# A nanobody on the helix-and-loop surface of dephospho-CoA kinase

The nanobody covered a patch of helices and loops on dephospho-CoA kinase from the Terrabacteria group, where aromatic side chains lay among polar and charged ones. Every structure and outcome here was computed, so statements about binding describe predicted interface quality, with no experiment behind them.

Target sequence: MIIGICGKSGSGKTTLANEIIKLTENKAIHLDIDKVGHRSLLLPNVKEKLVNSFGNSILKKDMVDRKKLGKIVFNSKEAMNKLTDITWKYMQIEIDNFLNINKDKIIIIDWLLLPNSKYFDMCDVKILLDIPYEIRKKRAMKRDNITEEAFDLREQASINFDVDAFDYVIKTNNEETVKRLVKLL

Starting nanobody: QVQLVESGGGLVQAGGSLRLSCAASGRTSSIILMGWFRQAPGKEREFVAAIYRSSGSTYYADSVKGRFTISRDNAKNTVYLQMNSLKPEDTAVYYCAAGKEYGGSLSSPEKYDYWGQGTQVTVSS

Here is the predicted structure of the unmutated complex.
């Protein structure tokens, strides 16, 4: 069983994933696609290609700094496309392997861009966290210790969601709403 | 496996409008992306617009932004290209394309797995 969780930054995708894991008594396993992306940045070939495309300014202590890279790619669709062209094949290998190894478990795919991928139609259950901007901004700024400007750059790099493509749309992410959702799963 | 059929091409005067349609048939469940390319005589095939099927996210070449609109009807497996304020330089064969892979750069023809036969658009001055 594959559960897809979508939502903009600060919507609580990871929190929902952790609650599902708890309520299924650890029969569910979380695949956070942003972390897959972060791990791809550690690959020497990826680092080399990123430096060739964006310069040494993205490095801190000879490693790709996600904040420095983010400032570039969230300001430009072309830059974000270039990042994706460099990283996606490595990410896809990790994702496909994870899905194969864990095919007998409940897999939670947690990703903003899930609807743009082949993995969206693989989800047996599709969940959208459609949380208001002001709530998401407050949560993300506190959690990640970022400015409003940095959050708005993430917001500009986001996609719009077709709510009709989802099985469940959550507008109020509280404990009771999440418990009701998990009982329906 | 997947067949793409374009329609709606024709002759139109500069400043006019035209709407292209592309219907997908066959094993369409693997398609995540649909788009339009065009090729003028003696030129390379160039990207026009693309749309992700599930999200509805759209992408445009700079030369057509503000004049062209891509949309889709998932129930009919069809994409549309509304072309407004047409110019003679828009004259080309317009090809529908469909892709199975998520990709960053949608302007590359190699990102697309299926192609239509093309429909002629001619914009007279």
């Amino acid at each position: 069983m594959i559960i897809g969780i979508c939502g903009k930054s600060g919507s609580g995708k990871t929190t929902l994933a952790n609650e599902i894991i708890k309520l299924t008594e650890n029969k569910a396993i979380h695949l956070d696609i942003d972390k897959v992306g972060h791990r791809s940045l550690l690959l020497p070939n990826v680092k080399e290609k990123l430096v060739n495309s964006f310069g040494n300014s993205i490095l801190k202590k000879d490693m790709v700094d996600r904040k420095k890279l983010g400032k570039i790619v969230f300001n430009s669709k072309e830059a974000m496309n270039k990042l994706t062209d460099i990283t996606w094949k490595y990410m896809q290998i990790e994702i496909d392997n994870f899905l194969n190894i864990n095919k007998d478990k409940i897999i939670i795919i947690d990703w903003l861009l899930l609807p743009n991928s082949k993995y969206f139609d693989m989800c047996d259950v599709k969940i959208l966290l459609d949380i208001p901007y002001e709530i998401r901004k407050k949560r993300a700024m506190k959690r990640d210790n970022i400015t409003e400007e940095a959050f708005d750059l993430r917001e500009q790099a986001s996609i719009n969601f077709d709510v009709d493509a989802f099985d469940y749309v959550i507008k109020t992410n509280n404990e009771e709403t999440v418990k009701r959702l998990v009982k329906l799963l | 496996q997947v067949q793409l059929v374009e329609s709606g091409g024709g002759l139109v005067q500069a400043g006019g409008s035209l709407r292209l349609s592309c219907a997908a048939s066959g094993r369409t469940s693997s398609i995540i992306l649909m788009g339009w390319f065009r090729q003028a005589p003696g030129k390379e095939r160039e990207f026009v617009a693309a749309i992700y099927r599930s999200s509805g996210s759209t992408y445009y070449a700079d030369s057509v932004k503000g004049r062209f609109t891509i949309s889709r009807d998932n129930a009919k497996n069809t994409v549309y290209l509304q072309m407004n304020s047409l110019k003679p330089e828009d004259t080309a064969v317009y090809y529908c394309a469909a892709g199975k892979e998520y990709g960053g750069s949608l302007s590359s023809p190699e990102k697309y797995d299926y192609w239509g036969q093309g429909t002629q658009v001619t914009v007279s001055s």

Numbering is sequential along each chain, with no antibody scheme applied. At the start, the binder's CDR3 lay against the target's N81, T84, D85 and W88, and its CDR2 against the target's stretch from P115 to D121. Each mutant was built from the best design so far, called the reference, and compared with it. All swaps are in the binder.

## CDR2 and the flanking loops

The first mutant was S54→T + S55→F + Y59→W, all in CDR2. S54 had rested against the target's P115 and F120, S55 had hydrogen-bonded to its N116, and Y59 had grazed that same asparagine. Introducing these swaps was predicted to lower binding sharply, and no reliable docked arrangement emerged. Replacing a small hydrogen-bonding residue with a phenyl ring was a plausible cause, but the swaps could not be separated.

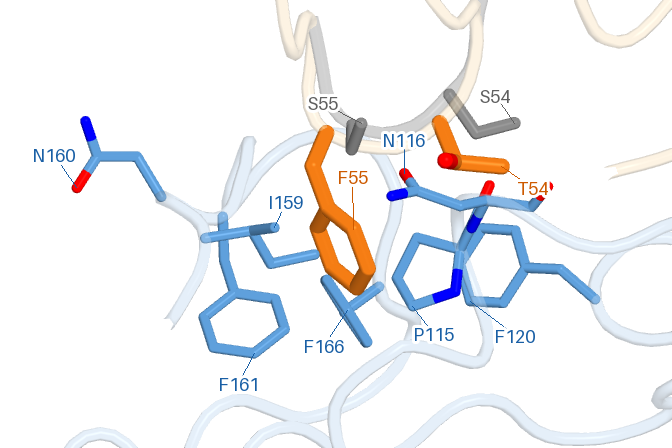
S55→F and S54→T laid onto the earlier pose near target P115, N116 and F120, with old side chains gray, new ones orange and target residues blue. These views use one predicted model apiece and draw its polar contacts as dashes; the text goes by what most predictions agree on, which may be fewer bonds.

R53→Q + S105→H changed a CDR2 arginine that formed a salt bridge with the target's D121 and a CDR3 serine whose backbone hydrogen-bonded to its D85. The pair was predicted to make the binder less potent than the reference. Its placement became uncertain. Glutamine cannot supply the charge for a salt bridge, though histidine may also have contributed.

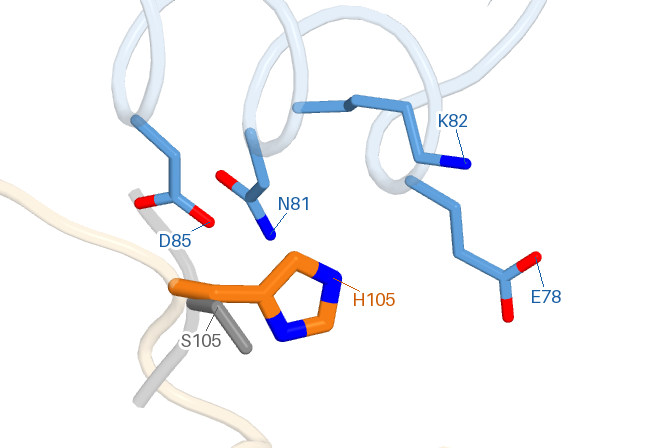
S105→H beside target E78, N81, K82 and D85.

Next came I32→V + E101→D, each shortening a side chain by one carbon. In CDR1, I32 had leaned on the target's S117, while E101 in CDR3 had only brushed its Q92. Predicted engagement of the target intensified, and this mutant became the reference. V32 touched both S117 and K118 on the target, D101 lightly met W88 and Q92, and the binder's Y102 gained contact with target L113. The trimming may have let the loops settle more closely, with neither swap earning the credit alone.

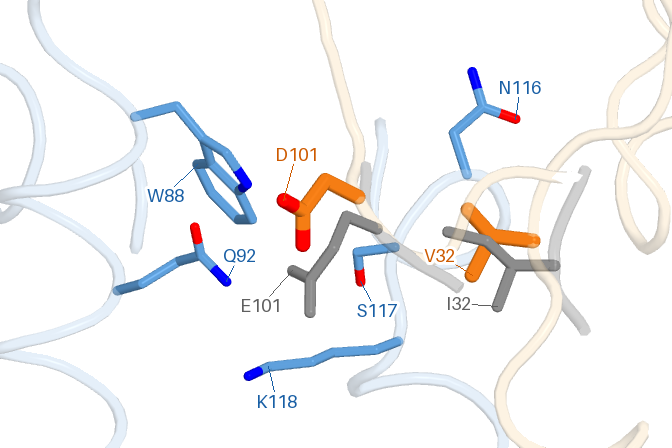
I32→V and E101→D with target W88, Q92, N116, S117 and K118.

Y52→T + S55→A altered the CDR2 residues that met the target's N116, the tyrosine by packing and the serine by a hydrogen bond. Introducing them was predicted to cut binding severely. No dependable complex formed, perhaps because the asparagine was deprived of both a ring to lie against and a hydroxyl partner.

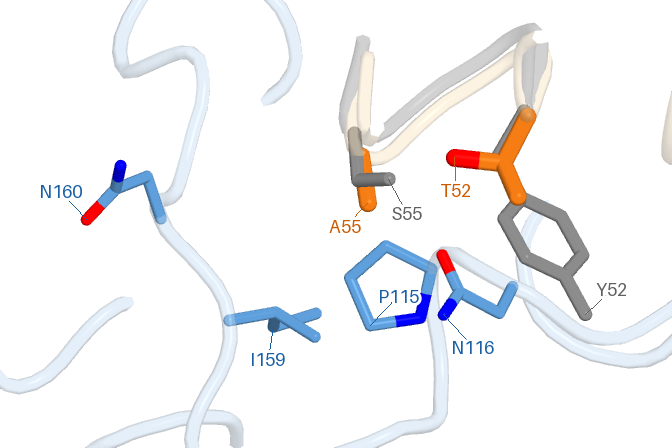
S55→A and Y52→T laid onto the earlier pose near target P115, N116, I159 and N160.

## CDR3 along the helix, with its CDR2 partners

G104→D was a single swap at a glycine that, in this reference, skimmed the target's N81, T84 and D85. It was predicted to leave the binder far less potent, and the mutant could not be placed with confidence. A carboxylate would probably be repelled by target D85, and any side chain might crowd a loop running so near the helix.

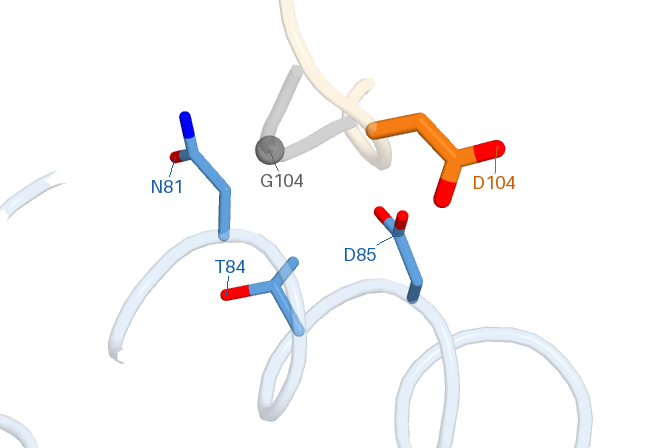
G104→D beside target N81, T84 and D85.

Y52→K + S55→N + Y102→F combined changes at the binder's contacts with target N116 and removal of a CDR3 hydroxyl. Y102 had nestled among the target's T84, W88, W111, L113, N116 and S117. Modelled engagement waned steeply, leaving no trustworthy pose. Phenylalanine kept the ring at 102, and the CDR2 swaps could have sufficed to do the damage, so the value of that hydroxyl stayed unknown.

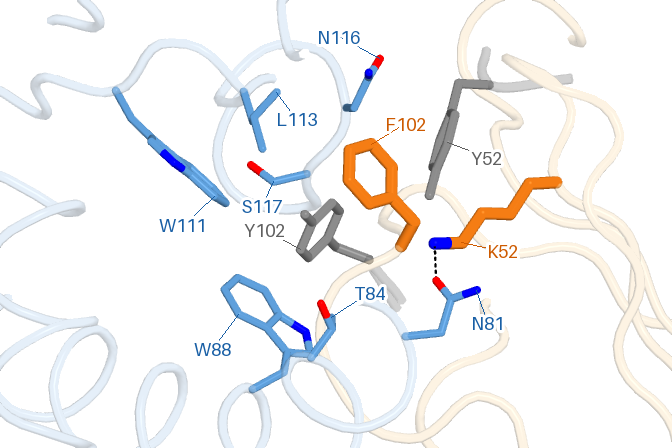
Y102→F and Y52→K with target T84, W88, W111, L113 and N116.

D101→F + Y102→W put larger aromatics side by side in CDR3. D101 had lightly touched the target's W88 and Q92, and Y102 had occupied the site lined by its W88, W111 and L113. Introducing the pair was predicted to lower binding greatly, with no convincing docking. An indole may have been too large for the site, or phenylalanine unsuited to the polar edge beside it.

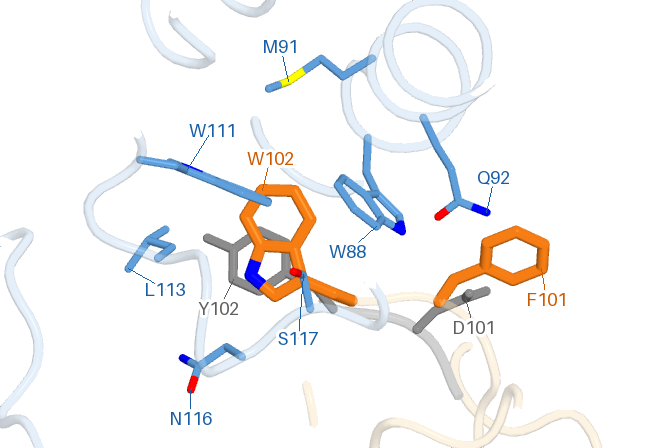
Y102→W and D101→F among target W88, Q92, W111 and L113.

S55→P + G103→E replaced the serine bonded to target N116 and a CDR3 glycine in faint contact with target T84. The computed result was a much less potent binder without a settled pose. Proline removes the hydroxyl and restricts the backbone, while glutamate adds bulk and charge near the helix, so either could have been responsible.

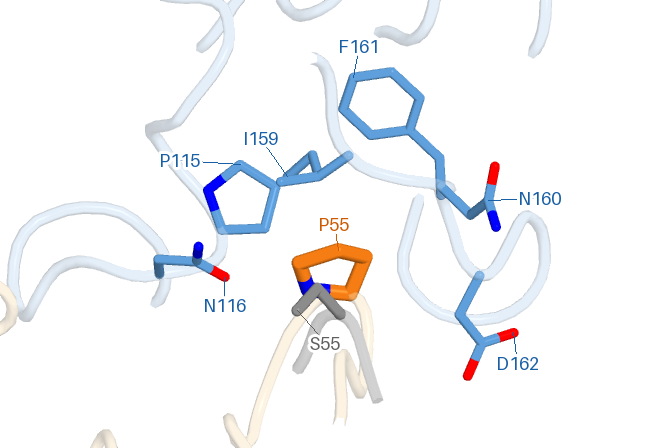
S55→P laid onto the earlier pose near target P115, N116, I159 and N160.

## The rim of the interface

Y59→D changed a CDR2 tyrosine that had no consistent contact with the target in the reference. Predicted engagement strengthened, and the swap was carried forward. D59 formed a salt bridge with the target's K77, and the binder's D101 gained a hydrogen bond to target Q92. The likely benefit came from turning a largely idle position into a charge partner for a nearby lysine.

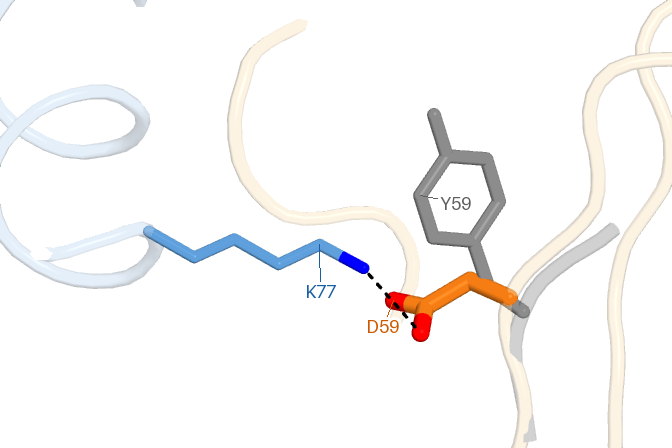
Y59→D beside target K77.

S54→N + D101→E + S105→N included a return to the original glutamate at 101. Beforehand, S54 had lain against the target's P115 and F120, D101 had hydrogen-bonded to its W88 and Q92, and S105 had touched its N81. Introducing the three was predicted to raise binding, making this the new reference.

N54 preserved the packing and added a hydrogen bond to target D121. E101 bonded to target Q92, and the backbone of N105 to target D85, although the binder's V32 slipped off target S117. Asparagine's longer reach at 54 was an appealing explanation, but it was never tested alone.

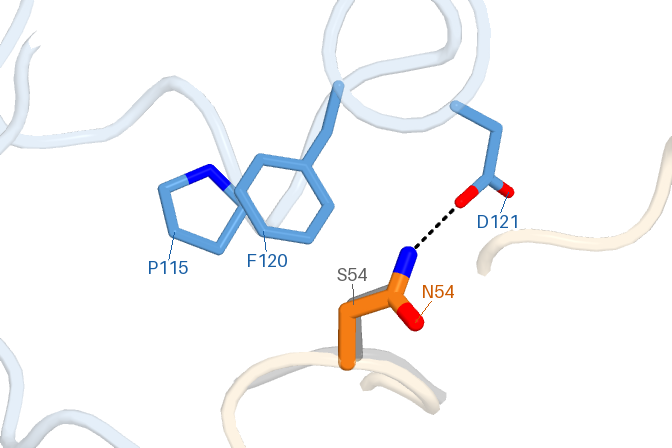
S54→N with target P115, F120 and D121.

V32→T + N105→L made one position more polar and the other more hydrophobic. V32 had sat against the target's K118, and N105 had bonded through its backbone to the target's D85. The swaps were predicted to render the binder far less potent. T32 touched target S117 and K118, and L105 kept the backbone bond, but the binder's N54 and E101 lost their hydrogen bonds to target D121 and Q92. The local contacts did not explain the drop, and the distant losses hinted at a shift in seating.

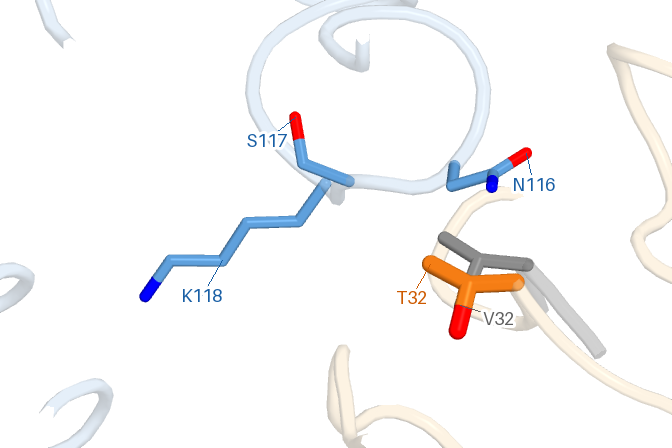
V32→T beside target N116, S117 and K118.

## Around the target's N116

S55→R changed only the serine hydrogen-bonded to the target's N116. Predicted engagement fell off drastically, and no credible complex remained. Arginine can donate hydrogen bonds, and the target's D162 was nearby, but such a long side chain probably could not fit where serine had.

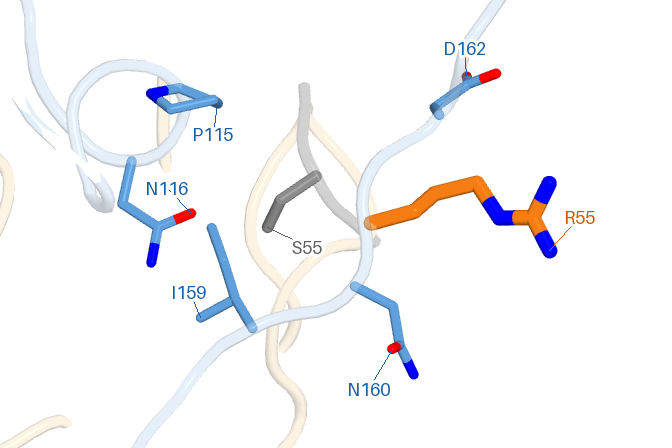
S55→R laid onto the earlier pose near target P115, N116, N160 and D162.

Y52→F removed just the hydroxyl from the ring lying against target N116. Introducing it was predicted to lower binding. F52 still met N116, and the binder's V32 gained contact with target N116 and S117, but in CDR3, E101 lost its hydrogen bond to target Q92 and G104 its backbone bond to target D85. The hydroxyl may have helped position the loops, although it had no evident bond of its own to the target.

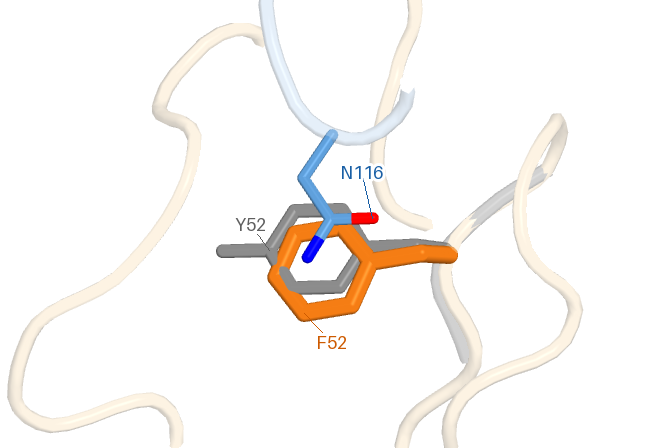
Y52→F beside target N116.

S29→P + S55→G + D59→Y involved a CDR1 serine that grazed the target's D121, the serine bonded to its N116, and the aspartate paired with its K77. The model made this binder much less potent and gave it no reliable position. Neither the hydrogen bond nor the salt bridge was available to the new side chains, which probably mattered, while proline's share was unclear.

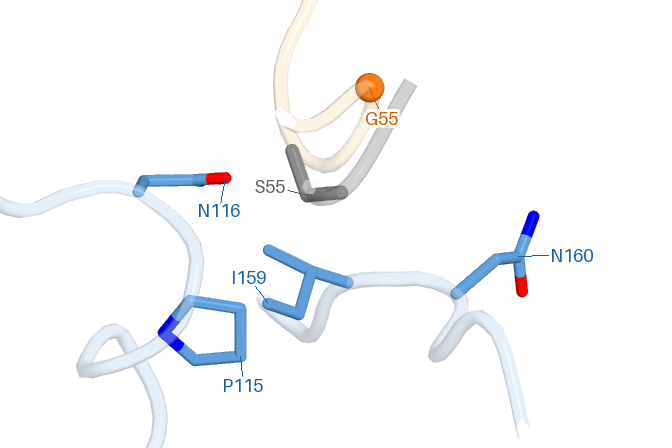
S55→G near target P115, N116, I159 and N160.

Y52→N + G104→S replaced the ring against target N116 and the glycine whose backbone bonded to target D85. Computed engagement waned markedly, even though the mutant stayed docked and made new contacts. N52 hydrogen-bonded to the target's N116 and P115 backbone, and S104 touched its N81 and bonded to D85.

Elsewhere, the binder's V32 moved from target K118 to N116 and S117, N54 traded its bond to target D121 for one to the P115 backbone, and S55 lost its bond to target N116. The new hydrogen bonds apparently did not compensate for the missing ring and rearranged contacts.

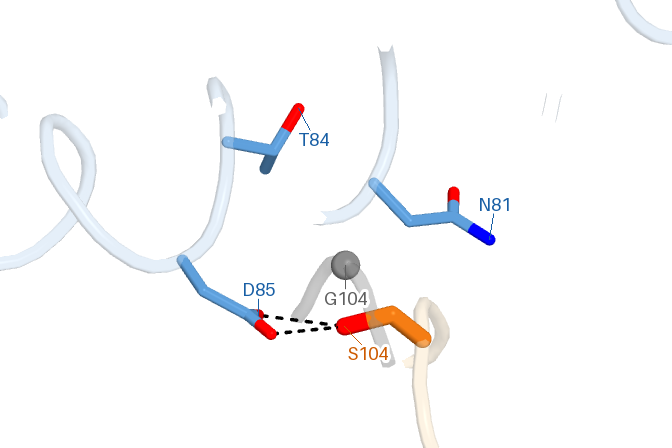
G104→S beside target N81, T84 and D85.

S55→Y kept a hydroxyl in place of the serine bonded to target N116, but carried it on a ring. Introducing it was predicted to reduce binding heavily, and the docking became unreliable. A hydroxyl alone seemed insufficient, presumably because it had to sit close to the backbone on a small side chain.

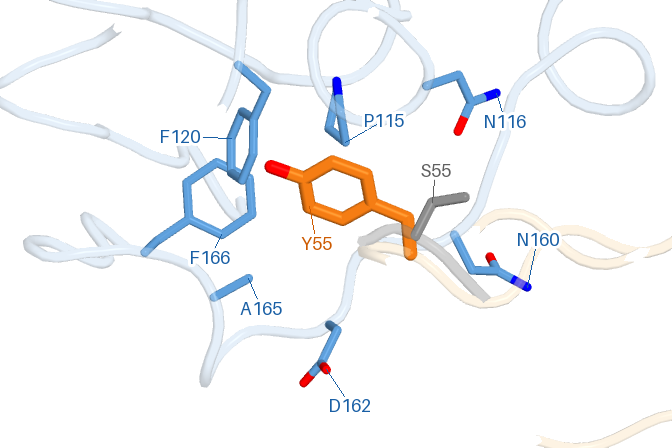
S55→Y laid onto the earlier pose near target P115, N116, F120 and D162.

V32→Y + Y52→N added a ring where valine had touched the target's K118 and removed the one against its N116. The pair was predicted to make the binder far less potent, with no well-defined complex. N52 had stayed docked in the earlier mutant that carried it, so crowding by Y32 was a reasonable suspicion, though the accompanying swaps differed.

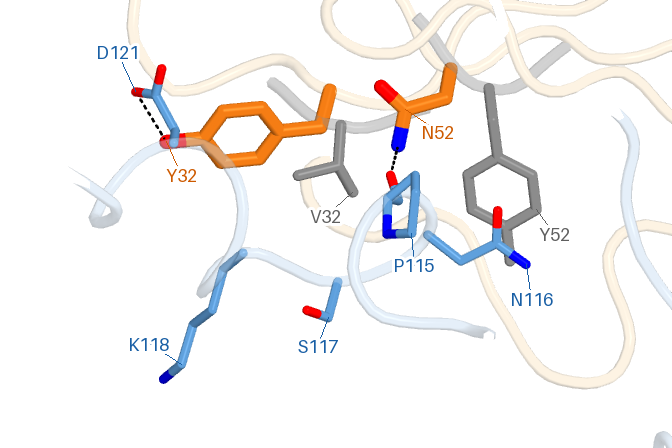
V32→Y and Y52→N with target P115, N116, S117, K118 and D121.

## What the target wants from a binder

The best design was the reference established by S54→N + D101→E + S105→N. Relative to the start it carried I32→V + S54→N + Y59→D + S105→N, and it was predicted to bind far better, with a confidently modelled interface.

Final nanobody: QVQLVESGGGLVQAGGSLRLSCAASGRTSSIVLMGWFRQAPGKEREFVAAIYRNSGSTDYADSVKGRFTISRDNAKNTVYLQMNSLKPEDTAVYYCAAGKEYGGNLSSPEKYDYWGQGTQVTVSS

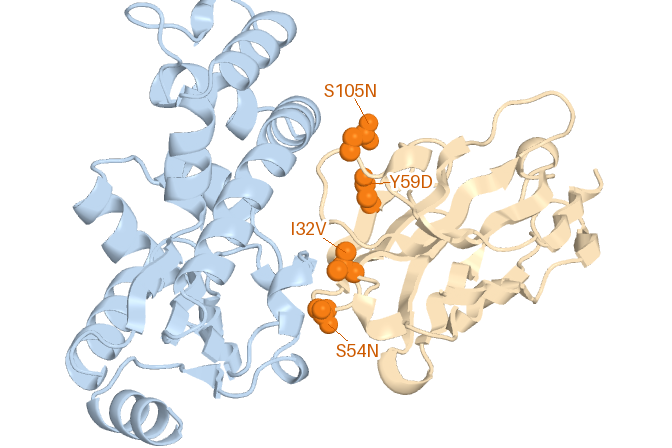
The whole final complex, with the target pale blue, the binder pale orange and side chains that differ from the start as orange spheres.

The predictions favored a core of binder Y102 among the target's W88, W111 and L113, with Y52 and S55 meeting target N116. Every mutant that changed one of these fared worse. Single swaps supported a small hydrogen-bonding serine at 55 and tyrosine over phenylalanine at 52, whereas Y102 was only changed in combination.

Around that core, the predictions favored complementary charges, most clearly an aspartate at binder position 59 for target K77. The binder's R53, framework R72 and K111 paired with the target's D121, D162 and D85 respectively, though none was tested alone. The best combination also had a compact valine at 32, asparagines at 54 and 105, and an acidic residue at 101 bonding to target Q92, with glycines at 103 and 104 along the helix.

The clearest things to avoid, on these predictions, were bulk at binder position 55 and negative charge at 104, beside the target's D85. Larger aromatics at 32, 101 and 102 were also suspect, as were new hydrogen bonds that came at the cost of the ring at 52.